# Shaping a minibinder against a DUF1801 protein

The target, a DUF1801 domain-containing protein from Hyphomicrobiales: MTEALTAPPIAEAVAPAFAAMSAPVRSHLLRIRELIFAVAATTPGVGMLTETLKWGEPAYLTAVSGSGSTIRLGMAKGQADTAAVLFNCRTSLVESFRAQFPDAFAYQGNRAILIPTTASVPESALAMCLAMALTYHQQAGGSRTPSPSRPDGA

The starting design, a 94-residue minibinder: FEAEVRRFVELAREGTPEANRELVRRFDAASDGDAEELINRAGQDPEKLRRVARLAARSGFPLPEGLPDDDLRDFVDENFGLFRRALRRAAAAQ

Computed backbone of the complex, before any changes:
């Protein structure tokens, strides 16, 4: 009944990155991690997520399906005790989030949703943003190959 | 592997011609997965990533001019196959 909302155990390689965060930011980001997996499980076409590190930060990839753009979790730059959900700045994601949810979040550039640890996570709005990120390449109008067939990825 | 990561990161920090040659040699010797991890660990410092990206650019990686630090990370990540191939070309040229 509740199993679809339970994220898997944190990948061993990723756990130290969460441990290195301040406790308030870690608490927020672990809740957001739960939401990422829940959204992936309930969004058609996304499939299995790969949890890994990108630039030292927890990252969530649709490496199997190729459906979405990478989501990273980290601490906000220049803002104490603020959680950041990070997106590829070369996508239109944050621009779209800002247009659709102008009052739900603070944003940083074309890269981040910012959620101060003194505020609760706006889970409904965030779930919609995460679904957009996880299906980003399904929206592009052209299908990408589901996975690269070449080992070098060139 | 952690010792290899620490050595790679030190070479990226040094940035001398000798350090760059050794960095590229170690990158080329690593498996594809290990090579990606080495770059991710060094790129926690944007200055180190930019140094390595410039090495890749000398061997054909199409690095745009003037990318801010966070944009550079996204660009390298999205184009990692080309980035890896360029660094391996740099190793072969030594």
């Amino acid at each position: 009944m509740t199993e679809a909302l339970t994220a898997p155990p944190i990948a061993e390689a990723v756990a130290p990155a969460f441990a290195a965060m301040s406790a308030p930011v870690r608490s927020h980001l672990l809740r957001i991690r739960e939401l990422i997996f829940a959204v992936a499980a309930t969004t058609p076409g996304v499939g299995m997520l790969t949890e890994t590190l990108k630039w030292g930060e927890p990252a969530y990839l649709t490496a199997v399906s190729g459906s979405g753009s990478t989501i990273r979790l980290g601490m906000a730059k220049g803002q104490a005790d603020t959680a950041a959900v990070l997106f590829n700045c070369r996508t239109s994601l944050v621009e779209s989030f800002r247009a659709q949810f102008p009052d739900a979040f603070a944003y940083q550039g074309n890269r981040a949703i910012l959620i101060p640890t003194t505020a609760s996570v706006p889970e409904s709005a965030l779930a919609m943003c995460l679904a957009m990120a996880l299906t980003y390449h399904q929206q592009a109008g052209g299908s990408r190959t589901p996975s690269p067939s070449r080992p070098d990825g060139a | 592997f952690e010792a290899e990561v620490r050595r790679f990161v030190e070479l990226a920090r040094e940035g001398t011609p000798e350090a760059n040659r050794e960095l590229v040699r170690r990158f080329d010797a690593a498996s594809d997965g290990d090579a990606e991890e080495l770059i991710n660990r060094a790129g926690q410092d944007p200055e180190k990533l930019r140094r390595v990206a410039r090495l890749a650019a000398r061997s054909g990686f199409p690095l745009p001019e003037g990318l801010p630090d966070d944009d550079l990370r996204d660009f390298v990540d999205e184009n990692f196959g080309l980035f890896r191939r360029a660094l391996r070309r740099a190793a072969a040229a030594q």

The site combined the target's strand residues Leu53, Lys54, Arg72, Phe87 and Arg111 with its loop residues Trp55, Gly56, Lys77, Asn88, Cys89 and Arg90. The binder met it through helices 3, 4 and 5. All structures and binding outcomes here were computed, not measured. Every mutation was made in the binder, and each variant was built from and compared with the best design so far, the incumbent.

## The flanks: Trp55 and Arg90

Against the starting design, Q44M/E78Q/N79D was predicted to bind more strongly. Binder Met44 kept glutamine's packing on target Trp55, plausibly suiting the indole better, but lost touch with Gly56. Position 78 moved its hydrogen bond and packing from target Asn88 to Arg90, while position 79 made no lasting contact. The pose also shifted, so no single mutation could claim the gain. All three were carried forward.

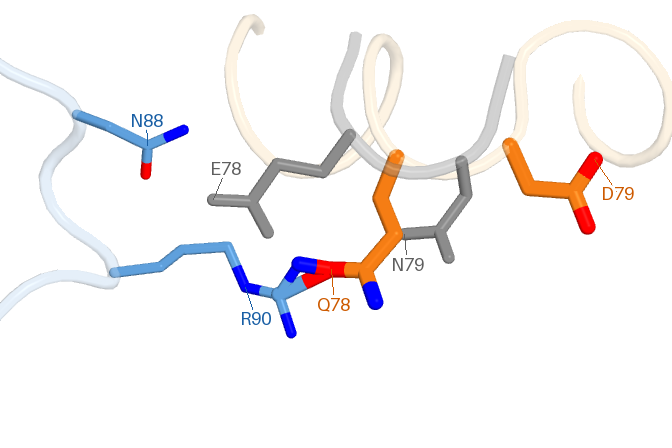
E78Q and N79D near target Asn88 and Arg90, with old side chains gray, new ones orange and target residues blue. Only one of the repeated predictions is pictured each time, with dashes for its possible hydrogen bonds; the description keeps to bonds found in a majority of the models.

## Helix 5 and the target's arginines

Next came D70Y/D74Y, which was predicted to hurt binding severely. Binder Asp70 had hydrogen-bonded through its backbone to target Arg111. Asp74 had formed salt bridges with target Arg72 and Arg111 and a hydrogen bond to the backbone of Cys89. Bulky, neutral tyrosines probably suited this positive patch poorly, and the variant could not be placed reliably.

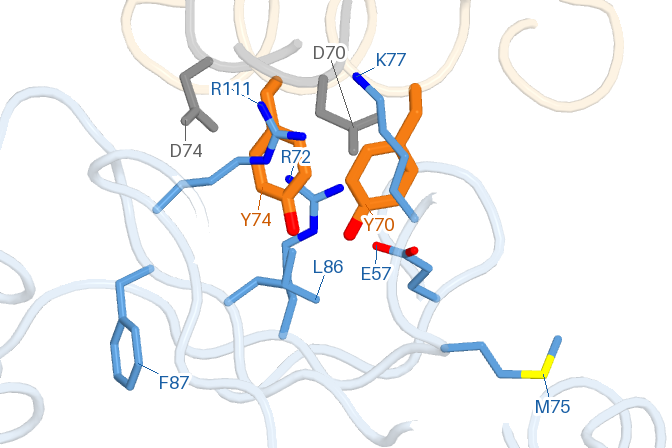
D74Y and D70Y near target Arg72, Lys77 and Arg111.

What N40R/D70R/D74A did to predicted binding was reduce it sharply. Binder Asn40 had hydrogen-bonded to the target backbone at Trp55 and Gly56. Besides replacing it, this variant removed the carboxylate at 74 and brought positive charge toward target Arg111. Any of these changes could explain its uncertain pose.

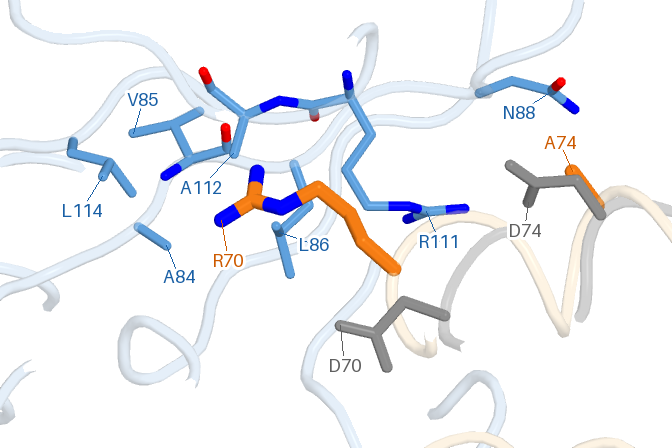
D74A and D70R, overlaid on the earlier pose, near target Asn88 and Arg111.

For G43D/D71K/F75K, predicted affinity declined steeply. Binder Gly43 had grazed target Trp55 and Gly56, Asp71 had paired with Arg111, and Phe75 had rested against Arg90. No dependable complex emerged, perhaps because the lysines were repelled by those arginines or the new aspartate lacked room.

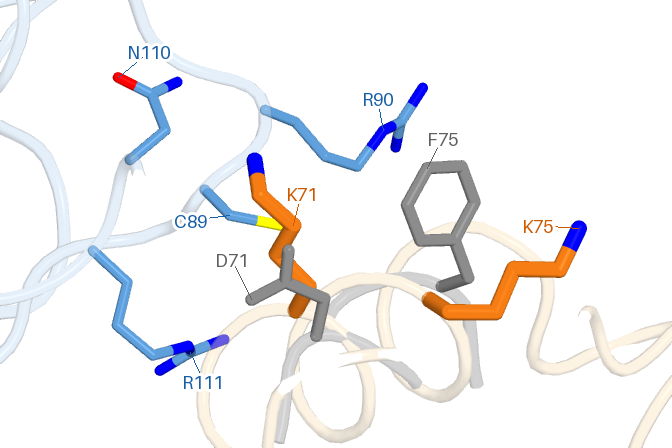
D71K and F75K, overlaid on the earlier pose, near target Cys89, Arg90 and Arg111.

Against the incumbent, D71L/D74L was far weaker in prediction. Both binder aspartates had touched target Cys89 and formed salt bridges with Arg111. Leucine approximates aspartate's shape but offers neither charge nor side-chain hydrogen bonds, suggesting that at least one of these positions needed more than a steric fit.

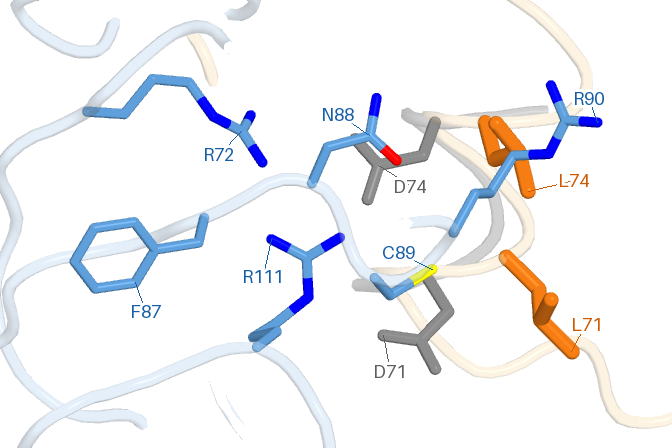
D74L and D71L, overlaid on the earlier pose, near target Arg72, Cys89 and Arg111.

## Helix 3 and the Trp55 loop

Consider N40I, which by itself was predicted to hurt binding badly. Binder Asn40 had lain against target Lys54 and hydrogen-bonded to the backbone of Trp55. Isoleucine's branched hydrocarbon cannot satisfy a backbone polar group, and the model lost any well-defined pose. A short amide was apparently the fit for this spot.

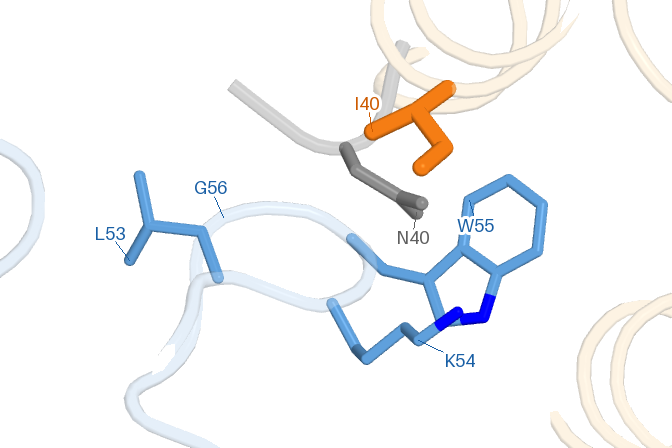
N40I beside target Leu53, Lys54, Trp55 and Gly56.

The effect of G43Y/M44H on modelled binding was a large reduction. Binder Gly43 had brushed the target's Trp55 loop, with flexible Met44 lying against the indole. Two rigid rings may have crowded this close approach, although the model was too uncertain to show it.

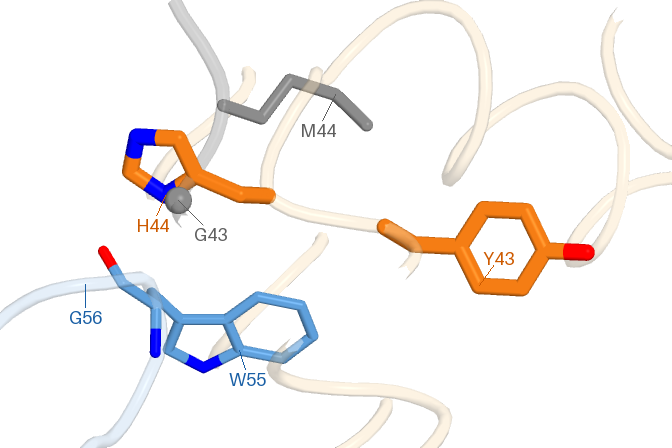
M44H and G43Y beside target Trp55 and Gly56.

## Around Cys89

For K48Y/F75Y, predicted affinity improved. Binder position 48 stayed clear of the target. Tyr75 kept phenylalanine's contact with target Arg90, a natural partner for an aromatic ring, and also reached Cys89. The pose shifted too, giving binder Glu36 a salt bridge to target Lys54, so the source of the gain was unclear. Both mutations joined the incumbent.

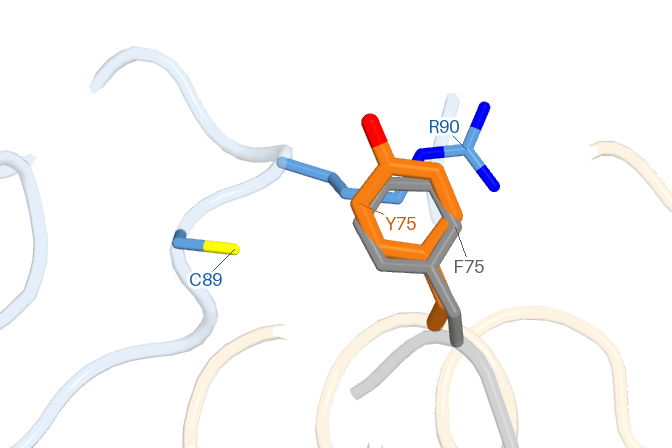
F75Y beside target Cys89 and Arg90.

Compared with the incumbent, D71I was predicted to be stronger. Binder Asp71 had touched target Cys89 and paired with Arg111; isoleucine gave up the salt bridge and nestled against both residues. Cysteine and arginine's aliphatic stem offer nonpolar surface, which evidently could compensate for the lost charge. Ile71 was adopted, and its success pointed toward position 74 as the likelier problem in D71L/D74L.

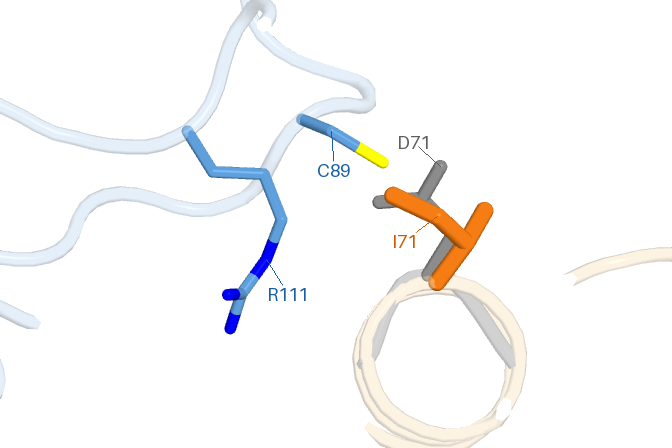
D71I beside target Cys89 and Arg111.

Then came N40Q/D70S/I71L, predicted to damage binding heavily. Glutamine lengthened the binder amide that had met target Trp55's backbone, serine removed Asp70's salt bridge with target Arg111, and leucine reshaped the contact with Cys89. Each looked modest, yet together they left no credible binding arrangement.

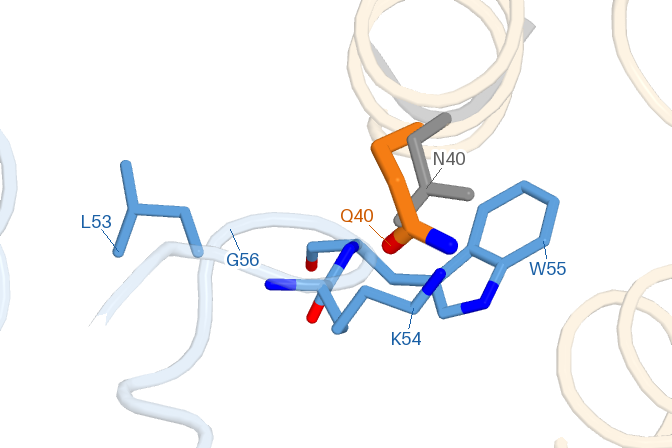
N40Q, overlaid on the earlier pose, beside target Lys54, Trp55 and Gly56.

## From Lys54 across to Arg90

What E36K/D77L did to computed binding was weaken it greatly. Binder Glu36 and Asp77 had both formed salt bridges with target Lys54, and Asp77 had also hydrogen-bonded to Trp55. The variant removed both acids and set lysine against lysine, a likely reason it found no settled position.

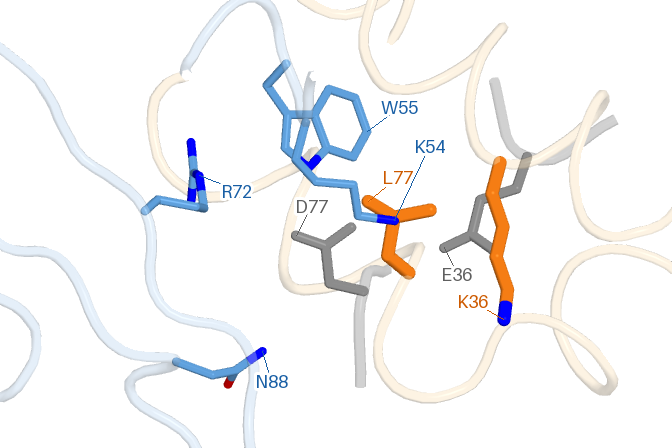
D77L and E36K, overlaid on the earlier pose, near target Lys54 and Trp55.

With N40L/D74W/Y75E, expected affinity fell drastically. The binder lost Asn40's amide, Asp74's links to target Arg72 and Arg111, and Tyr75's ring against Arg90. Glutamate might in principle have paired with Arg90, but the accompanying changes and unreliable pose left that untested.

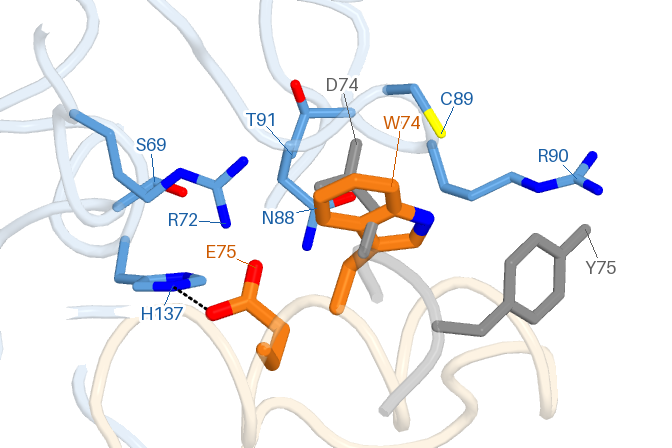
D74W and Y75E near target Arg72, Asn88, Cys89 and Arg90.

Relative to the incumbent, G43H/L49N/Y75H was modelled as much weaker. It added bulk at binder position 43 beside target Trp55, made the Leu49 contact with that indole polar, and shrank the ring facing Arg90. Poorer packing on either flank could explain why no convincing complex was predicted.

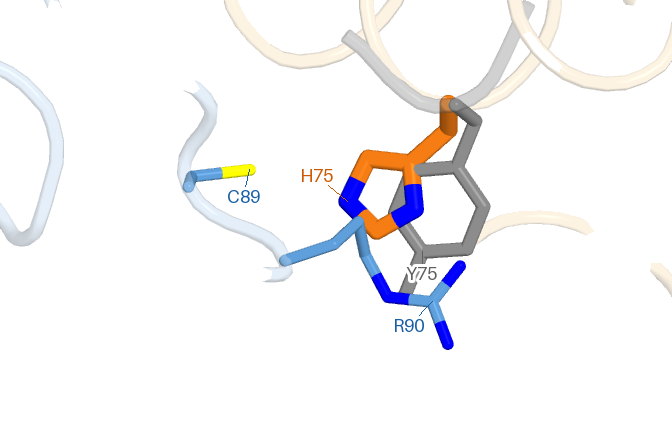
Y75H, overlaid on the earlier pose, beside target Cys89 and Arg90.

Turning to I71R/R73E/D74G, the prediction was that it hurt binding greatly. Arginine replaced binder Ile71 next to target Arg111, and glutamate replaced Arg73, which had leaned on Trp55. Glycine erased Asp74's salt bridges and may have loosened helix 5. The pose was too doubtful to separate these effects.

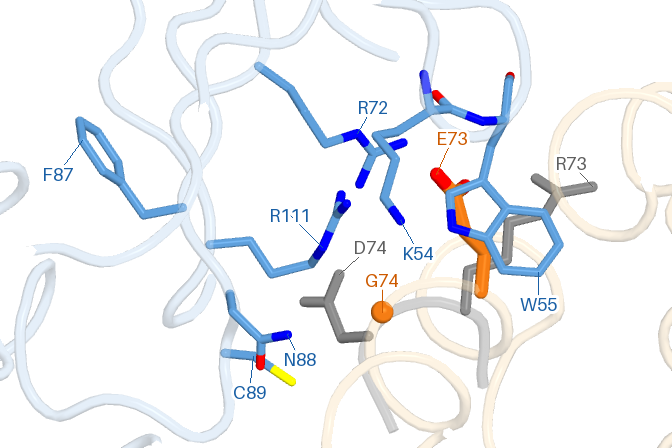
D74G and R73E, overlaid on the earlier pose, near target Trp55, Arg72 and Arg111.

M44Y/L49W/R73F reduced predicted binding by a wide margin. Binder Met44, Leu49 and Arg73 had all pressed against target Trp55. Aromatic rings can stack with tryptophan, but this variant yielded no trustworthy pose, suggesting that the space could not take so many rigid groups together.

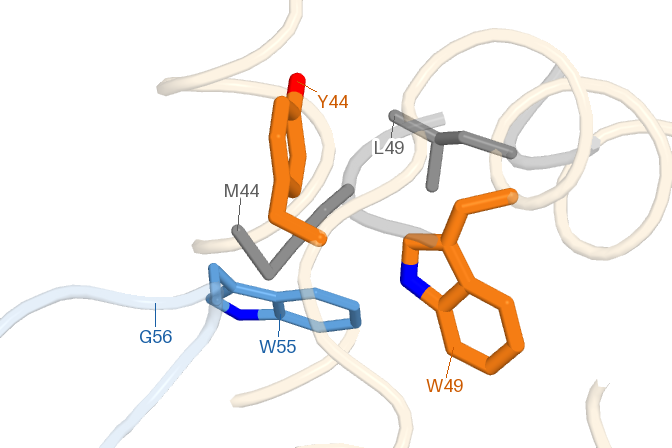
M44Y and L49W beside target Trp55 and Gly56.

## The Cys89 loop and its neighboring arginines

For G33A/A57R/I71D, predicted affinity rose. Binder positions 33 and 57 had no persistent target contact before or after, while Asp71 regained its salt bridge with target Arg111. Since isoleucine had earlier beaten aspartate here, the contacts did not explain the gain. Alanine may have steadied helix 3, but that was not tested alone. All three mutations were kept.

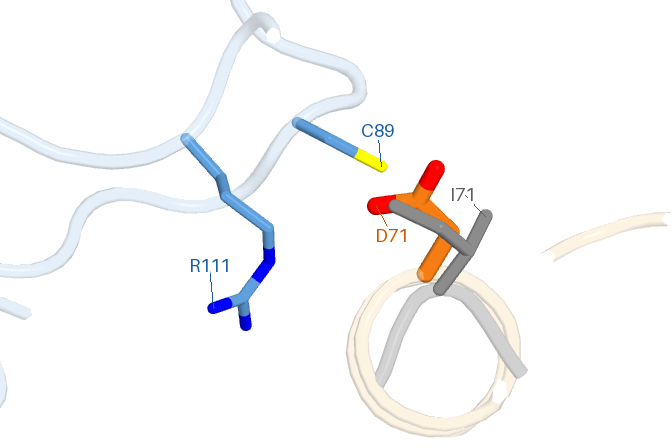
I71D beside target Cys89 and Arg111.

Against the incumbent, I39Y/Y75W was predicted to be far weaker. Binder Ile39 had touched target Trp55, and Tyr75 had covered Cys89 and Arg90. Enlarging both side chains may have overfilled one or both contacts, and the binder's placement became unreliable.

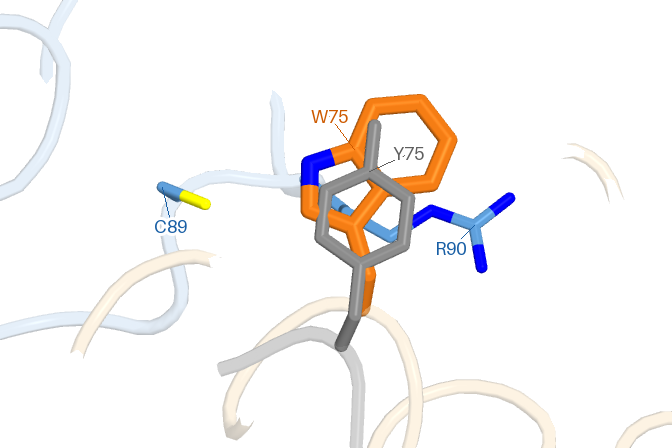
Y75W beside target Cys89 and Arg90.

## What the site favored

The best design overall was the incumbent produced by G33A/A57R/I71D: FEAEVRRFVELAREGTPEANRELVRRFDAASDADAEELINRAGMDPEYLRRVARLARRSGFPLPEGLPDDDLRDYVDQDFGLFRRALRRAAAAQ

It differed from the start by G33A/Q44M/K48Y/A57R/F75Y/E78Q/N79D, and was predicted to bind far better, with a confidently modelled interface.

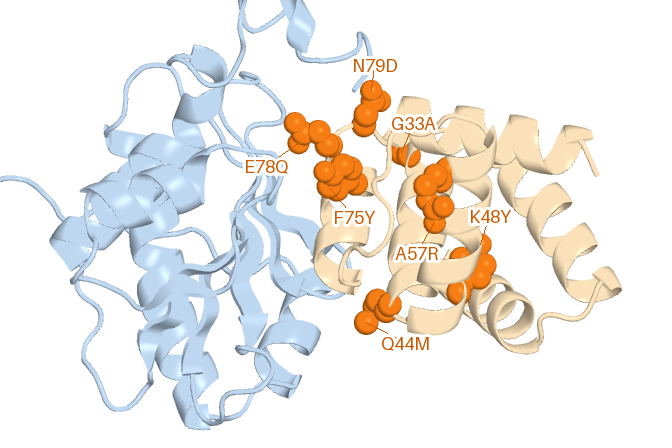
The final complex, with the target pale blue, the binder pale orange and side chains that differ from the start as orange spheres.

The predictions favored surrounding target Trp55 with aliphatic surface from binder Ile39, Met44, Leu49, Val76 and the stem of Arg73, with Asp77 supplying a hydrogen bond. They favored Asn40 against that loop's backbone, the clearest single-residue preference, and glycine at 43.

Elsewhere they favored binder acids facing target bases: Glu36 at Lys54, Asp70 near Lys77 and Arg111, and Asp74 between Arg72 and Arg111. Every variant replacing Asp74 fared far worse, though each carried other mutations. Binder position 71 accepted aspartate or isoleucine, while Tyr75 and Gln78 suited target Arg90.

The predictions argued against replacing Asn40, stripping acids from helix 5 wholesale, aiming positive charge at the target's lysines and arginines, and crowding Trp55 with additional rings.